The target is bacterial peptide deformylase.

Target sequence: MSLLEIARLGNPILRQHARPVDLEKLKGQPDAELQEFIDDLIETMHHEGGVGIAAPQVGESVQIVIAEYLGNERYPDQDDIPLTVLVNPVITRLGGNPQSFWEGCLSLNDLRGLVTRPDEVTVEAFDRFGEPMTIEAKGFYAIVLQHEIDHLQGKVFLDRMTDLTKLSYGKEFETYWLEADKQPAEI

Starting minibinder sequence: QKPKKQLAVAFPDKENGIYIIQFLDGDQIYIEDEDEIVEEAEEKLGQTVRMEKKENYYSIVEA

Backbone model:
């Protein structure tokens, strides 16, 4: 397993529509290179302190996203997100009440932006072995999944911002915008 | 043959005086409060609904 290089904003791969994974490569005798890539993607997310990552962010324009958040004292009110590997995900429902979060992104290093999103999502996808799965996510889990799935459609959190005066560098965010809010690791 | 119908959710961004319509395929549009669709959006806020594109606006149909 090895750490993958993060593609930064301006790299055209972040603006491409990712191609679907051929599920035949996942079923039966899974393609060893694809499984190793998934392991490397998970390790890269952990190393960077992210709560999510998508394959385009490491230079691979394919439909794979990862999410995981195992609570910490910094964000004690956020629910845990189990390690989730989604292949070829499709959002089939958006709902709930809109919530606003100061999002960060591994590909937009040191930027924070206030983004408003629906706080419920249903995702149909396949796991890393090609088995179908359905995820009903609420709250932070829903926000993270939407953020990561956006990458598969060539979108970054800047595209979801409605007020660009709420875009900030990390230090300025901590100085001027953060009061009671604590941030998780990068989404 | 069929009208283009897309699943979407509408939700407010009241601080900016707009509504956001987010389509399940990832696209989104912004609607000002005085727009024709606003009243229908308010009745179905936070719900995935089927929308049909008309010439100059979107209308909600039953999900």
């Amino acid at each position: 397993m090895s750490l993958l290089e993060i593609a930064r904003l301006g790299n055209p791969i972040l603006r491409q529509h990712a191609r679907p994974v051929d599920l035949e490569k996942l079923k039966g005798q899974p393609d060893a290179e694809l499984q190793e890539f998934i392991d490397d993607l998970i390790e890269t997310m952990h190393h960077e302190g992210g709560v999510g990552i998508a394959a385009p962010q490491v230079g691979e324009s394919v439909q794979i996203v990862i999410a995981e958040y195992l609570g910490n004292e910094r964000y004690p009110d956020q629910d845990d997100i189990p390690l989730t590997v989604l292949v070829n995900p499709v959002i089939t429902r958006l709902g709930g009440n809109p919530q606003s979060f100061w999002e960060g992104c591994l590909s937009l290093n040191d930027l924070r932006g206030l983004v408003t999103r629906p706080d419920e999502v249903t995702v149909e996808a396949f796991d890393r072995f090609g088995e179908p799965m359905t995820i009903e996510a609420k709250g932070f889990y829903a926000i993270v999944l939407q953020h990561e799935i956006d990458h598969l459609q060539g979108k970054v959190f800047l595209d979801r911002m409605t007020d660009l005066t709420k875009l900030s560098y990390g230090k300025e965010f901590e100085t001027y915008w953060l009061e009671a809010d604590k941030q998780p690791a990068e989404i | 043959q069929k009208p283009k119908k897309q699943l979407a959710v509408a939700f407010p961004d009241k601080e900016n005086g707009i509504y956001i319509i987010q389509f399940l395929d990832g696209d989104q549009i912004y609607i000002e409060d005085e727009d024709e669709i606003v009243e229908e959006a308010e009745e179905k806020l936070g719900q995935t609904v089927r929308m049909e594109k008309k010439e100059n606006y979107y209308s909600i149909v039953e999900a």

All structures and outcomes described here are computed predictions of how the two proteins meet, and none comes from an experiment.

The first variant, with leucine in place of binder Ala8, is predicted to bind about as tightly as the starting design. Alanine, on the first strand, has no steady target contact, whereas leucine reaches target Ile91, Arg93 and Leu94. Binder Gln22 and Leu24 lose packing against that same stretch, which may cancel the gain. The starting design remains the reference, the best design so far.

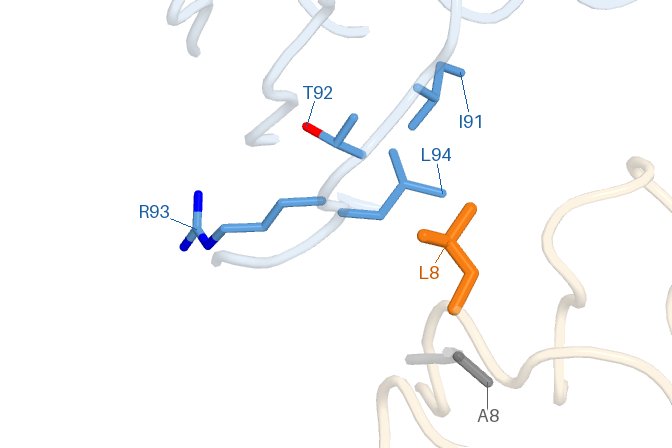
Leucine (orange) in place of binder Ala8 (gray), with target Ile91, Thr92, Arg93 and Leu94 in blue. Throughout, dashed lines are the polar contacts of just the one model drawn; the text follows the consensus of the predictions, so the two can differ.

Glutamate in place of binder Thr48 gives a poorer predicted binder. This loop threonine pairs its backbone with that of target Leu94 and also hydrogen-bonds to it through its side chain. A longer, charged glutamate probably cannot imitate the hydroxyl, although the variant cannot be placed on the target reliably enough to tell.

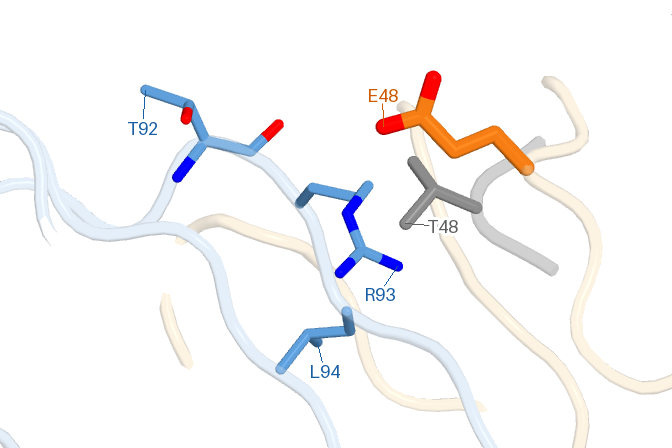
Glutamate in place of binder Thr48, with target Thr92, Arg93 and Leu94.

With valine in place of binder Gln28, the design is predicted to bind more weakly. Glutamine, on the third strand, forms a hydrogen bond with target Arg160. Valine is shorter and has no polar group, so it may suit this site less well, but the variant's position on the target is uncertain.

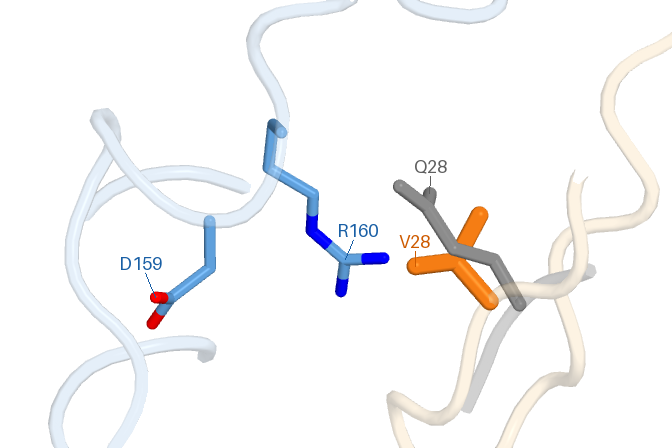
Valine in place of binder Gln28, with target Asp159 and Arg160.

Threonine in place of binder Ala8, together with isoleucine in place of Met51, yields a poorer predicted binder. Neither original residue, on the first and fourth strands respectively, touches the target consistently, and the variant has no dependable binding arrangement. The contacts do not explain the result, and neither mutation can be singled out.

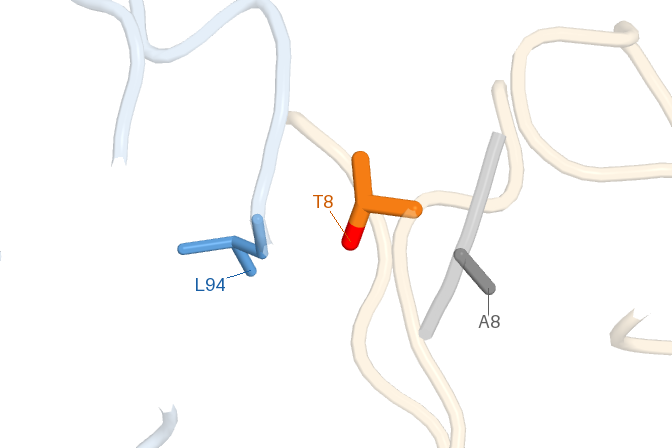
Threonine in place of binder Ala8, with target Leu94.

Asparagine in place of binder Gly46 makes a better predicted binder. Both residues form the same backbone hydrogen bond from this loop to target Gly96. The gains lie elsewhere: binder Tyr30 bonds to the backbone of target Met161, and binder Thr48 rests against target Arg93. The benefit may therefore come from a shift in how the binder sits. This variant becomes the reference.

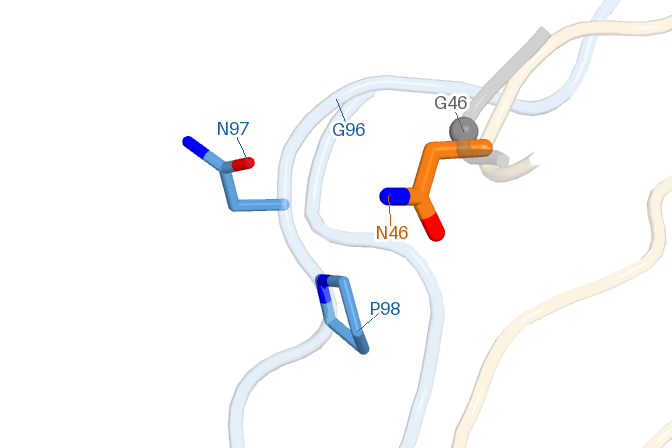
Asparagine in place of binder Gly46, with target Gly96, Asn97 and Pro98.

A variant with tyrosine in place of binder Gln28 is predicted to bind more weakly than the new reference. There, glutamine lies against target Arg160 and hydrogen-bonds both to it and to the backbone of target Asp159. Tyrosine keeps only the packing, and the salt bridge between binder Asp27 and target Lys155 also disappears. The rigid ring seems unable to put its polar group where the flexible amide fits.

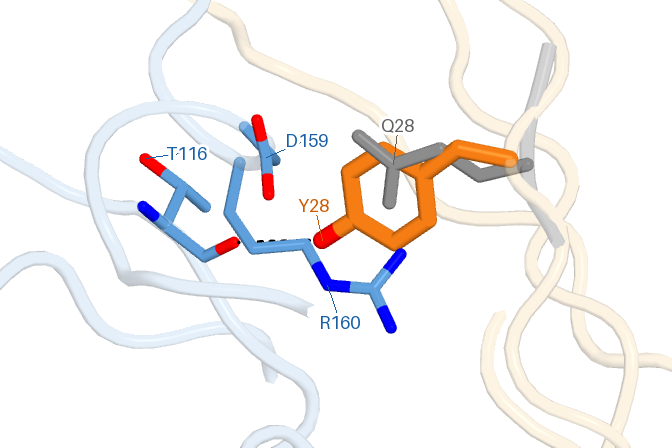
Tyrosine in place of binder Gln28, with target Thr116, Asp159 and Arg160.

Combining histidine in place of binder Asn16 with tyrosine in place of Gly26 produces a far poorer predicted binder. Loop position 16 trades its hydrogen bond to target Thr162 for bonding and packing with Asp163. On the third strand, tyrosine retains glycine's backbone bond to target Arg160, adds one to the Ile91 backbone, and contacts Ile91, Ile149 and Gln153. However, the Asp27 salt bridge is lost, as are the contacts that binder Tyr30 and Thr48 gained with Asn46. Making room for the ring may displace the binder, though the mutations' effects cannot be separated.

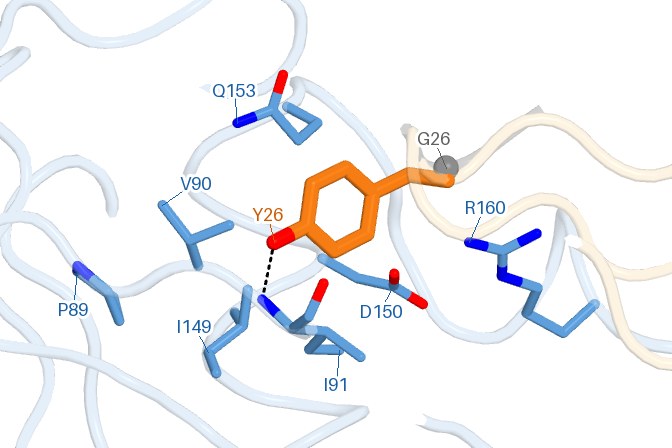
Tyrosine in place of binder Gly26, with target residues including Ile91, Ile149, Gln153 and Arg160.

Valine in place of binder Gln28, now in the presence of Asn46, is again a poorer predicted binder. Valine only grazes target Asp159 and Arg160, both of which glutamine engages through hydrogen bonds. New contacts from binder Gln22 to target Pro118 and Gln146 apparently do not compensate. Together with the tyrosine result, this suggests that the site prefers a side chain with both reach and flexibility.

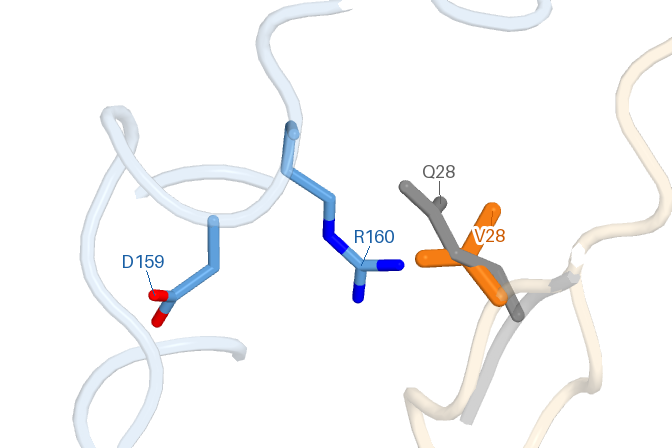
Valine in place of binder Gln28, with target Asp159 and Arg160.

With tryptophan in place of binder Tyr30, the design is predicted to bind more tightly. Tyrosine, on the third strand, sits against target Thr162 and bonds to the Met161 backbone, while tryptophan packs against both residues. Its broader ring plausibly provides enough surface contact to outweigh the loss of that bond and of the one between binder Gln28 and target Arg160. Trp30 joins Asn46 in the reference.

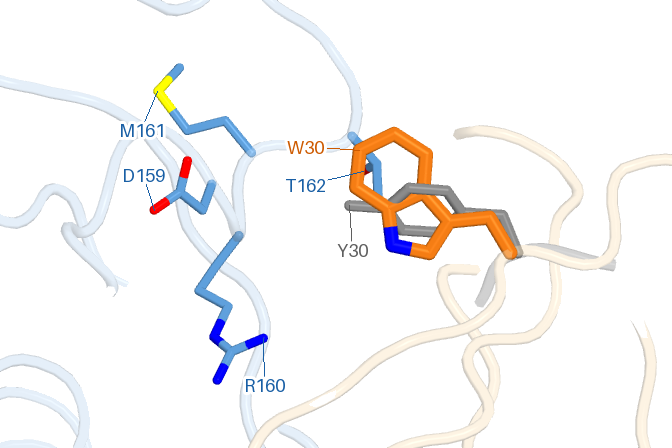
Tryptophan in place of binder Tyr30, with target Asp159, Arg160, Met161 and Thr162.

Leucine in place of binder Ala8, introduced into this reference, gives a poorer predicted binder. Unlike alanine, it reaches target Ile91, Thr92 and Leu94. Despite some gains elsewhere, binder Ile20, Gln22 and Leu24 lose their packing with target Thr162, Leu94 and Ile91, respectively. As in the first variant, leucine appears to compete with its neighbours for the same surface, here at a net cost.

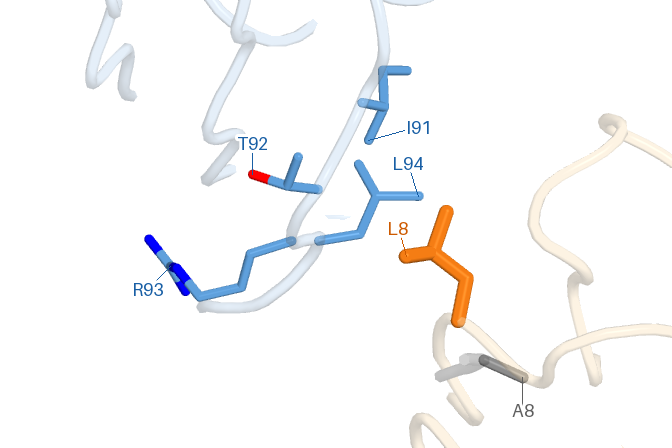
Leucine in place of binder Ala8, with target Ile91, Thr92, Arg93 and Leu94.

The variant carrying isoleucine in place of binder Leu7 is predicted to bind more weakly. Leucine, on the first strand, only brushes target Thr92, and isoleucine makes no lasting contact. Binder Ala8 and Val9 gain packing, but Leu24 and Thr48 lose interactions with target Leu94, and the backbone of binder Asp25 loses its bond to target Gln153. Branching nearer the backbone may reposition the strand and the loops around it.

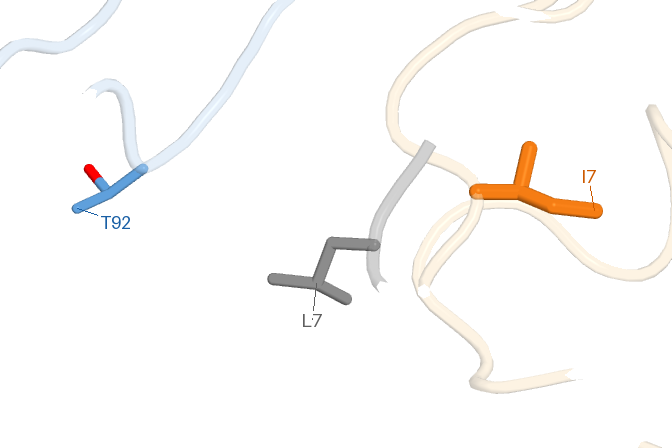
Isoleucine in place of binder Leu7, with target Thr92.

Glutamine in place of binder Phe11, paired with phenylalanine in place of Leu24, makes a much poorer predicted binder. On the first strand, Phe11 covers target Pro98, Thr116, Arg117 and Pro118. Glutamine keeps only the proline contacts, while adding a bond to the backbone of target Gly96. At loop position 24, phenylalanine touches target Arg93 instead of Leu94, and binder Asp25 and Thr48 lose hydrogen bonds. The missing ring at 11, the added bulk at 24, or both could be responsible.

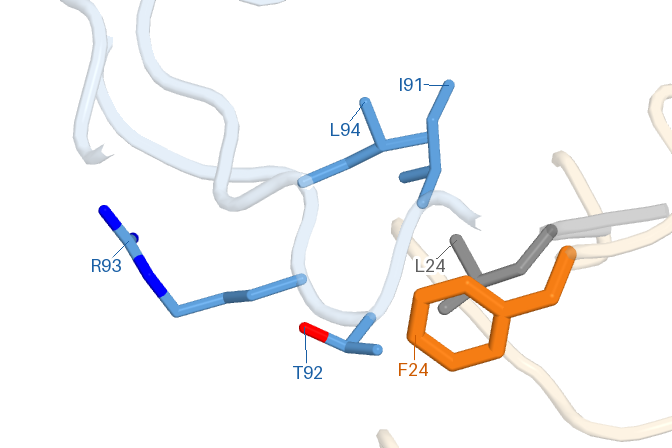
Phenylalanine in place of binder Leu24, with target Ile91, Thr92, Arg93 and Leu94.

With leucine in place of both Ala8 and Asn46, the binder is predicted to bind more tightly. Neither leucine has a steady target contact, whereas Asn46 lightly touches the target from Leu94 to Pro98. Instead, binder Gln6 now lies against target Arg93 and bonds to the Leu94 backbone, and binder Asn56 meets target Asn97, while binder Leu24 and Thr48 give up some contact. Because Leu8 alone is unfavorable in the same reference, Leu46 appears to make the difference, perhaps by reseating the binder and possibly only alongside Leu8. Both mutations enter the reference.

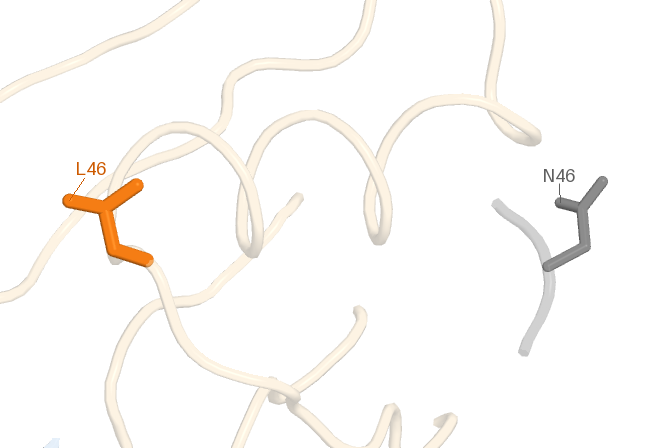
Leucine in place of binder Asn46, with the previous binder superimposed on the new pose and no target residue near enough to draw.

Valine in place of binder Leu24, along with lysine in place of Gly26, results in a far poorer predicted binder. In the reference, Leu24 contacts target Thr92 and Leu94, and the Gly26 backbone bonds to target Arg160. Valine may be too short, and lysine may bring unwelcome bulk and positive charge near the arginine. Both ideas are tentative, since the mutations come together and the variant has no reliable placement.

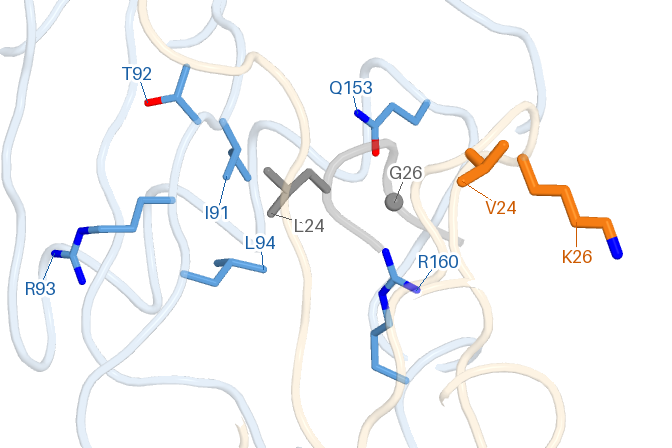
Valine in place of binder Leu24 and lysine in place of Gly26, overlaid on the earlier design's pose, with target Ile91 to Leu94, Gln153 and Arg160.

A variant with glycine in place of binder Leu46, restoring the starting residue, is predicted to bind much more weakly. Neither residue holds a target contact here. Even so, binder Gln6 loses its interactions with target Arg93 and Leu94, and binder Gln22 comes away from Leu94. Contacts gained by binder Leu8, Pro12 and Asp27 evidently fall short of replacing them. This supports an indirect role for Leu46, possibly in maintaining a loop shape that flexible glycine does not. The reference keeps Leu46.

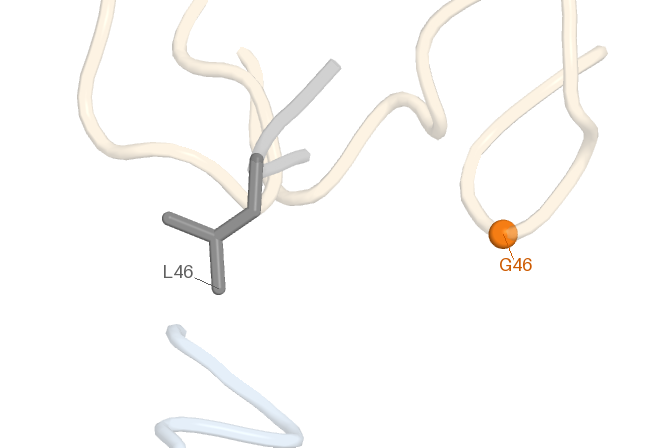
Glycine in place of binder Leu46, with the previous binder superimposed on the new pose and no target residue near enough to draw.

The best design overall carries leucine in place of Ala8, tryptophan in place of Tyr30 and leucine in place of Gly46. It is a far better predicted binder than the starting design, and its interface is modelled with confidence.

Final sequence: QKPKKQLLVAFPDKENGIYIIQFLDGDQIWIEDEDEIVEEAEEKLLQTVRMEKKENYYSIVEA

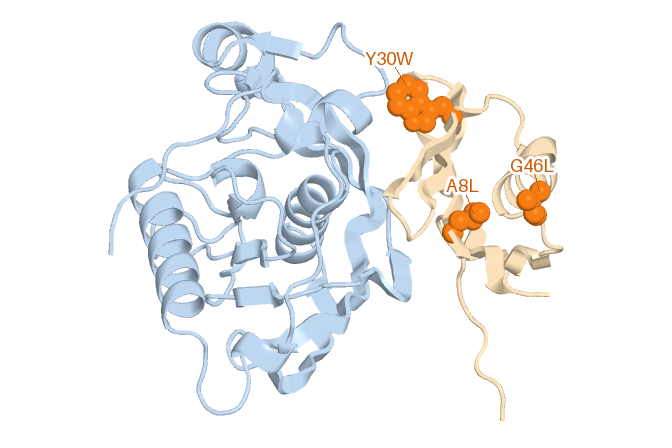
The final complex, with the target in pale blue, the binder in pale orange and the side chains that differ from the start as orange spheres.

The predictions favor a binder that spans three patches of this target. Around target Thr92 to Leu94, they favor aliphatic packing from binder Val9 and Leu24, supported by Gln22 and by a hydrogen bond from Gln6 to the target backbone. Target Pro98 and Thr116 to Pro118 take the aromatic ring of binder Phe11, with binder Asn56 and Tyr57 covering the adjacent stretch from Gly95 to Asn97. At target Arg160 to Thr162, the preferred binder has glycine at 26, a flexible glutamine at 28 and a broad aromatic ring at 30, while polar Asp13 and Asn16 bond to the threonine and Ile18 and Ile20 pack around it. Away from direct contact, leucine is favored at binder position 46, at least together with Leu8.

The predictions disfavor valine or tyrosine at binder position 28, glutamate at 48, isoleucine at 7 and a return to glycine at 46. Paired mutations involving Phe11, Asn16, Leu24 or Gly26 fare particularly badly, although their individual costs are unresolved. Added bulk is favored where it extends an existing contact, as at position 30, but not where it takes surface from neighbouring binder residues.